# Nanobody mutations against a DUF1893 protein

The target is a DUF1893 domain-containing protein from Borreliaceae.

Target sequence: MISGLNPTLRLFKDHKILYSNMERGLKPLLEVDNFINKYIQNKEGLEIYDKVVGKAAAVIIYNIGLQNVQAGVVSQPAKDFLESRGIKVAYKKLVEKINDRAESLIESLENPEEVYKYMIKRGIIVNNL

Starting nanobody, numbered sequentially along the chain: EVQLVESGGGVVQPGGSLRLSCAASGFTVSDAVMYWYRQAAGIERELIASIHTTGYTLYVDSVKGRFTISRDNSENTMYLQMNSLRAEDTGLYYCAAEIATSGNLFAPDFKAYWGQGTLVTVSS

Folding the sequences together gives this model.
């Protein structure tokens, strides 16, 4: 028997999976943002699972407008950022930082728009605004 | 009991078409996220397409524009229409479903179910 799927990101409502993605990196978060904008009229009750949540992911989650986050691994800066904005965070593992060069540079940025601008400038994400 | 049964595989020439079916029982296809995976000899199983509860679909780049995932809720069946087939599309094709279990489970603990696979051979 083949073992279960290994998603990196899922979107839920009322215990149903609305969106699921297996790709690594931040691209699934940007795609789920587009999915939500196209298909979801009311964001209340939406939950997102993300396998690894650093501050870059946390900022994207915040800008999507979600209030409930489940993480496989969350960094302390990401957890602090999300909770300071009233976003509930559940997790399997909490770490001091995500070992990622881009995350280390992003950790000191406090303004979500500055994080987005930095990520666009560095080619980590694409400007769709 | 959840079951997934694939059918529609066969031998086809390059450029040809096939339509795969995944008949589901034990759950309603519109309540699950459903997937097509394929496995070529000596390679790990790879995701190729998914269809979500809302009808939203995702494809990997190698099949975009050639493959179409769909479902028919009245027949409780998912499909994969494969056009413009290439030799590298040869492999076992599996359907899979993720279904929420009862209770208040953390999201990664959702159950996954797999079919037995149907063979697609693209040969010149």
């Amino acid at each position: 028997m083949i073992s279960g799927l290994n998603p990196t990101l899922r979107l839920f409502k009322d215990h149903k999976i609305l969106y699921s993605n297996m790709e690594r990196g931040l691209k699934p978060l940007l795609e789920v943002d587009n999915f939500i904008n196209k298909y979801i009229q009311n964001k209340e009750g939406l939950e997102i699972y993300d396998k690894v949540v650093g501050k870059a992911a946390a900022v994207i989650i915040y800008n999507i407008g979600l209030q409930n986050v489940q993480a496989g691994v969350v960094s302390q800066p990401a957890k602090d950022f999300l909770e300071s904005r009233g976003i509930k965070v559940a997790y399997k593992k909490l770490v001091e930082k995500i070992n990622d060069r881009a995350e280390s540079l992003i950790e000191s940025l406090e303004n979500p728009e500055e994080v987005y601008k930095y990520m666009i400038k560095r080619g980590i994400i694409v400007n769709n605004l | 009991e959840v079951q997934l049964v694939e059918s529609g595989g066969g031998v086809v020439q390059p450029g040809g078409s096939l339509r795969l079916s995944c008949a589901a029982s034990g759950f309603t296809v519109s309540d699950a996220v459903m997937y097509w995976y394929r496995q070529a000899a000596g390679i790990e199983r790879e995701l190729i397409a998914s269809i979500h509860t809302t009808g939203y679909t995702l494809y990997v780049d190698s099949v975009k524009g050639r493959f179409t995932i769909s479902r028919d809720n009245s027949e409780n069946t998912m499909y994969l229409q494969m056009n413009s087939l290439r030799a590298e599309d040869t492999g076992l094709y599996y359907c899979a479903a993720e279904i929420a279990t009862s209770g208040n489970l953390f999201a990664p603990d959702f159950k996954a179910y797999w079919g037995q696979g149907t063979l697609v051979t693209v040969s010149s």

All structures and outcomes here come from computation, and none has been measured in the laboratory.

## 1. T53->S

The binder's T53, in CDR2, only grazes target I17 and L18. What happens when T53->S removes its methyl group?

Result: The mutation is predicted to be tolerated. S53 hydrogen-bonds to the backbone of target I17, but binder P108 loses contact with target Y49. The starting nanobody remains the reference, the best design so far.

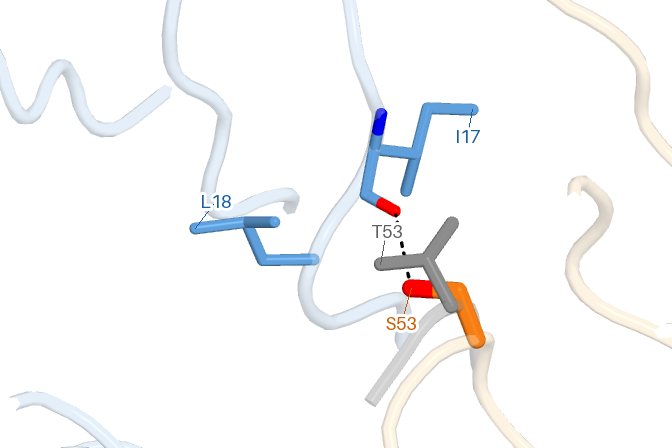
T53->S beside target I17 and L18, with the old side chain gray, the new one orange and target residues blue. Dashes in these pictures mark polar contacts in a single prediction; only those that persist from model to model count as bonds in the text.

## 2. P108->Y

In CDR3, binder P108 rests against target Y49. Does the larger ring of P108->Y make a difference?

Result: Predicted binding is about the same, and the reference stays. Y108 keeps target Y49 and reaches K92, a gain perhaps offset as binder W114 leaves target I2.

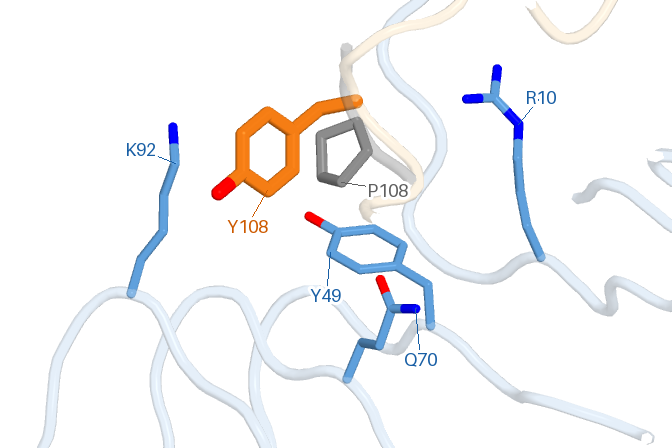
P108->Y with target R10, Y49, Q70 and K92.

## 3. T54->N/Y56->F/G103->S

In the binder's CDR2, T54 touches target F35, and Y56 lies against target Y19, F35 and Y39. G103, in CDR3, brushes target H15. How does T54->N/Y56->F/G103->S fare?

Result: This design is a poorer predicted binder and is dropped. Its complex cannot be modelled reliably, and no single mutation can be blamed.

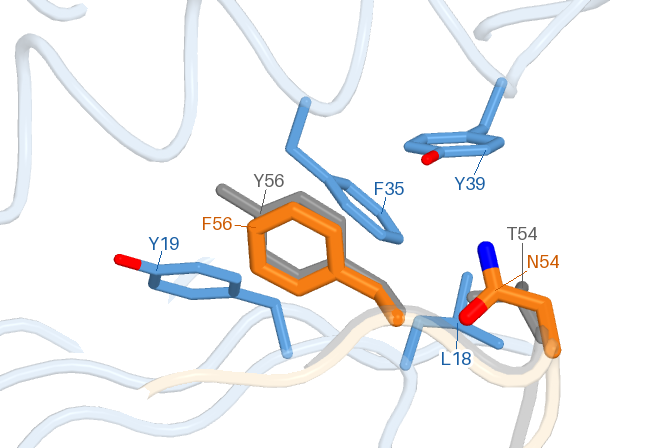
T54->N and Y56->F with target L18, Y19, F35 and Y39.

## 4. Y35->F/H52->V/F106->R

Binder Y35 (CDR1) contacts target L5 and M22, binder H52 (CDR2) contacts target L18 and Y19, and both hydrogen-bond to target S20. Binder F106 (CDR3) covers target Q70, A90 and K92. What follows from Y35->F/H52->V/F106->R?

Result: The combination is predicted to be severely damaging, and no dependable placement emerges. Removing the groups that bond to target S20 may contribute, though the mutations are not tested separately.

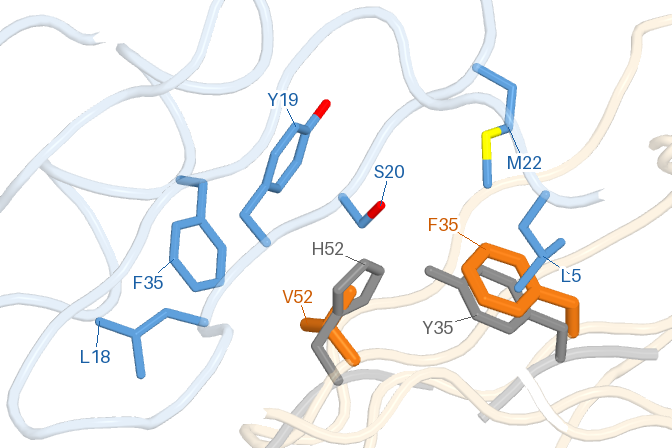
Y35->F and H52->V near target L5, L18, Y19, S20 and M22.

## 5. Y56->P

Binder Y56 sits among the aromatic rings of target Y19, F35 and Y39. What does Y56->P do there?

Result: It is predicted to weaken binding, and the bound arrangement is uncertain. Proline probably cannot replace the aromatic packing and may also distort CDR2.

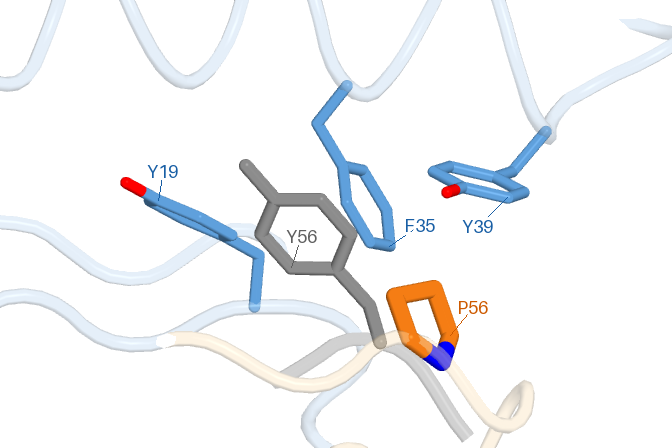
Y56->P with target Y19, F35 and Y39.

## 6. A100->Y

The binder's small A100, in CDR3, hardly reaches target H15. How does the site respond to A100->Y?

Result: A poorer predicted binder results, so alanine stays. There is no trustworthy structure to explain why, although a bulky, rigid ring may not fit.

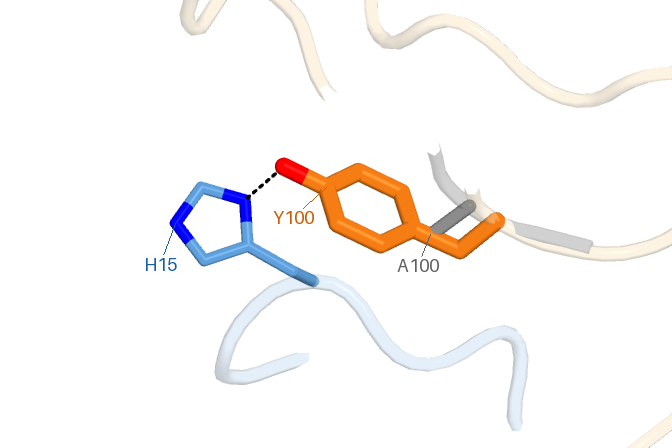
A100->Y beside target H15.

## 7. L58->K

Binder L58, in CDR2, leans on target Y19. What comes of introducing a positive charge with L58->K?

Result: The mutation is predicted to strengthen binding, and this design becomes the reference. K58 trades that packing for salt bridges with target E23 and E31, while binder W114 loses target I2. Lysine's long, flexible chain likely helps by delivering its charge to these acidic neighbours.

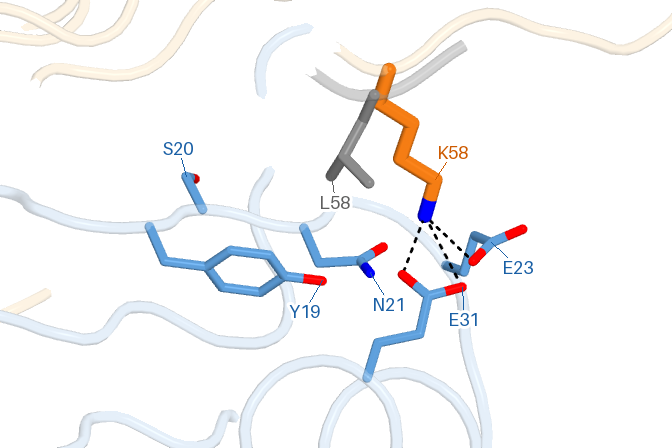
L58->K with target Y19, S20, N21, E23 and E31.

## 8. L105->Y

In CDR3, binder L105 touches target H15, and its backbone hydrogen-bonds to target Q70. Does L105->Y shift the balance?

Result: Tyrosine is predicted to be tolerated but is not adopted. It keeps the H15 contact without the Q70 bond, suggesting that this bond matters little.

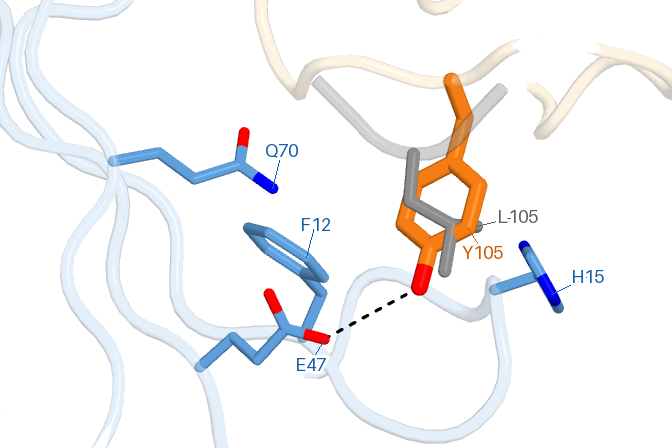
L105->Y with target F12, H15, E47 and Q70.

## 9. E98->L

Binder E98, in CDR3, forms a salt bridge with target R10, touches I17 and hydrogen-bonds to S20. What if E98->L makes it hydrophobic?

Result: The exchange is predicted to be advantageous and joins K58 in the reference. L98 settles against target L5 and P7. Nearby, the binder framework gains contacts with target M1 and S3, while some others lapse, including binder F110 with target I17. Burying a charge beside hydrophobic residues may have cost more than the salt bridge repaid.

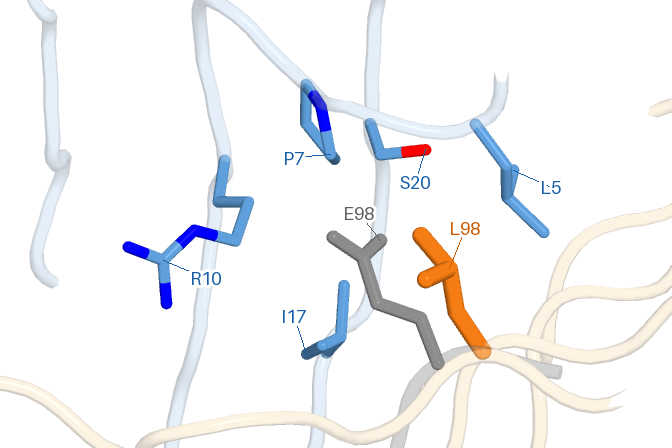
E98->L with target L5, P7, R10, I17 and S20.

## 10. P108->Y

Binder P108 now lies against target F12, with its backbone bonded to target R10. How does P108->Y behave in this setting?

Result: Predicted binding is essentially unchanged, and the reference stands. Y108 preserves both interactions and adds target H15. Binder F106 gains target A71 but loses its backbone bond to Q70, so the changes may cancel.

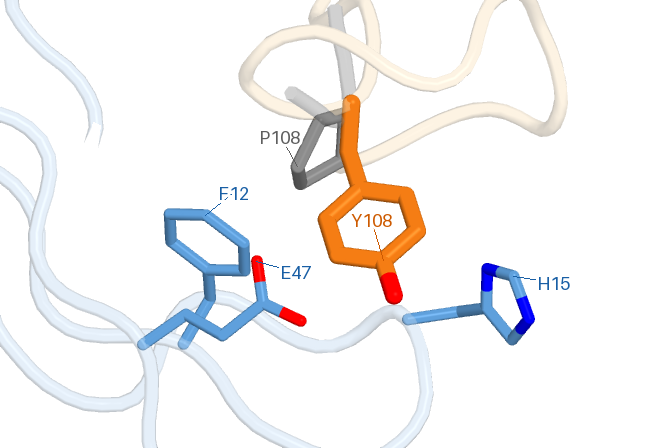
P108->Y with target F12, H15 and E47.

## 11. T54->I

Binder T54 currently meets target F35 and Y39. What is the effect of T54->I, which replaces its hydroxyl with hydrocarbon?

Result: It is predicted to weaken binding greatly and is discarded. I54 touches the same rings, and binder F106 loses target Y49, which hardly explains so large a drop. The position may need threonine's small size or its hydroxyl.

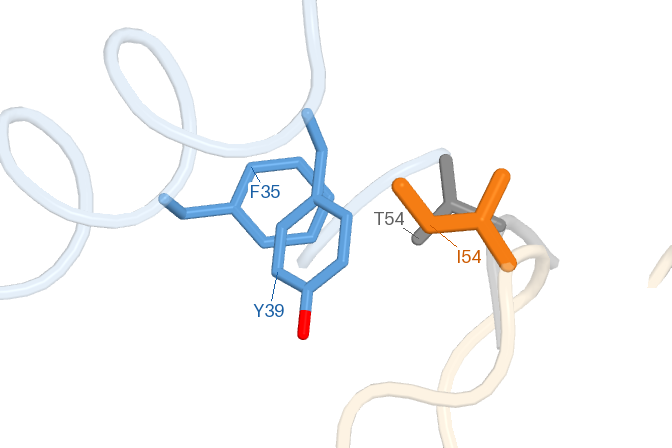
T54->I with target F35 and Y39.

## 12. F106->Y

Binder F106 spans target Y49, Q70, A90, Y91 and K92, with a backbone hydrogen bond to Q70. Does the added hydroxyl of F106->Y matter?

Result: The mutation is predicted to be tolerated, and phenylalanine stays. Y106 retains only the Q70 bond and A90 packing, so the wider contacts may contribute little.

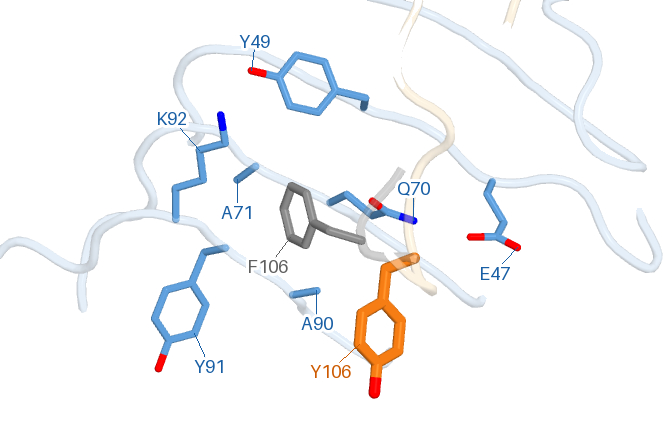
F106->Y near target Y49, Q70, A90, Y91 and K92.

## 13. Y35->F/L98->N/A107->S

Binder Y35 touches target L5 and M22 and bonds to S20, while binder L98 meets target L5 and P7. In CDR3, A107 touches target F12 and bonds through its backbone to Q70. Where does Y35->F/L98->N/A107->S lead?

Result: This is a far poorer predicted binder, with no credible model of the complex. Losing Y35's hydroxyl or putting a polar amide at position 98 could each hurt, but neither can be separated from A107->S.

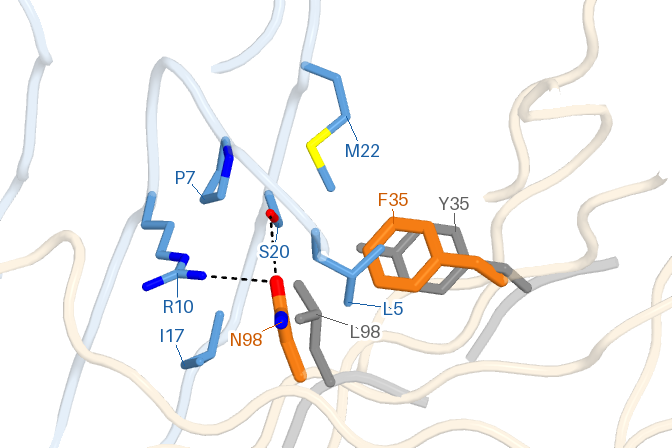
Y35->F and L98->N near target L5, P7, S20 and M22.

## 14. T53->S

Binder T53 still makes only glancing contact with target I17 and L18. What does T53->S do with K58 and L98 present?

Result: Here it is predicted to be damaging, and the reference holds. Unlike in design 1, serine forms no hydrogen bond to target I17, and binder F106 loses target Y49. The mutation's effect appears to depend on its surroundings.

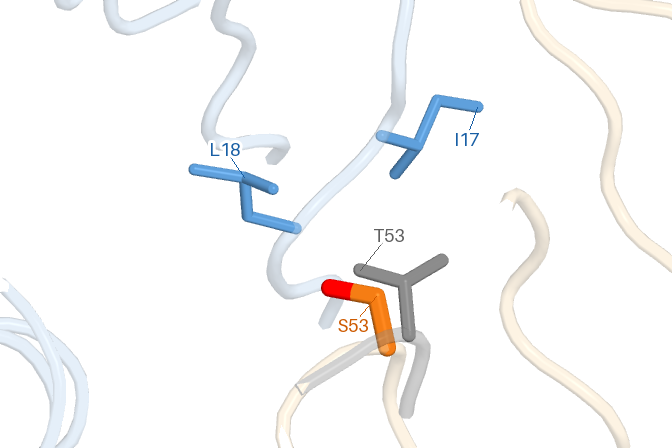
T53->S with target I17 and L18.

## 15. T53->S/A100->L/P108->Y

Binder T53 skims target I17 and L18, and binder A100 now touches target I17. Binder P108 contacts target F12 and bonds through its backbone to R10. What does T53->S/A100->L/P108->Y produce?

Result: Together the mutations are predicted to strengthen binding, and all enter the reference. L100 nestles against target F12, H15, K16 and I17, and Y108 also meets F12 and H15. Binder S53 and D31 hydrogen-bond to the backbone of target I17, although binder K58 loses its salt bridges.

Fuller packing and backbone pairing along the target strand plausibly reinforce each other. On the same reference, T53->S alone is predicted to be damaging and P108->Y neutral, but A100->L is never tested alone, so the credit belongs to the combination.

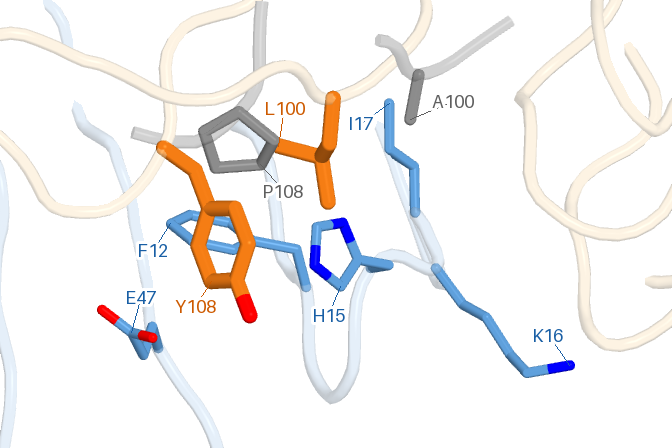
A100->L and P108->Y with target F12, H15, K16, I17 and E47.

## What the predictions favor

Design 15 is the best overall. It carries T53->S/L58->K/E98->L/A100->L/P108->Y and is a far better predicted binder than the start, with a confidently modelled interface.

Final sequence: EVQLVESGGGVVQPGGSLRLSCAASGFTVSDAVMYWYRQAAGIERELIASIHSTGYTKYVDSVKGRFTISRDNSENTMYLQMNSLRAEDTGLYYCAALILTSGNLFAYDFKAYWGQGTLVTVSS

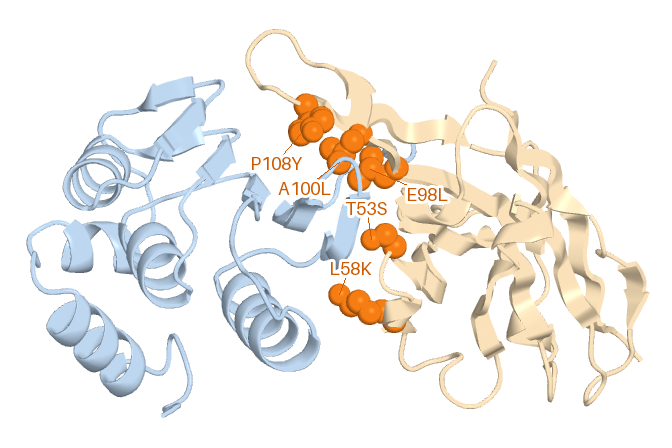
The final complex, with the target pale blue, the binder pale orange and side chains that differ from the start as orange spheres.

The predictions favor hydrophobic CDR3 side chains over target P7, F12 and I17. Leucine is preferred to glutamate at binder position 98, and L100 and Y108, introduced together with S53, pack alongside F110. Positions 105 and 106 accept tyrosine without benefit.

Along target I17 to S20, the favored binder supplies hydrogen bonds from D31, Y35, H52, S53, T54 and K58. Lysine is preferred to leucine at 58, though its partner shifts from target E23 and E31 to the S20 backbone. On either side, the binder's aromatic Y56 meets target Y19, F35 and Y39, while its Y35, Y37 and W114 cover target L5.

The predictions argue against isoleucine at binder position 54, proline at 56 and tyrosine at 100, and serine at 53 offers nothing alone. Keeping Y35 and H52 is prudent, although that evidence comes only from combined mutations.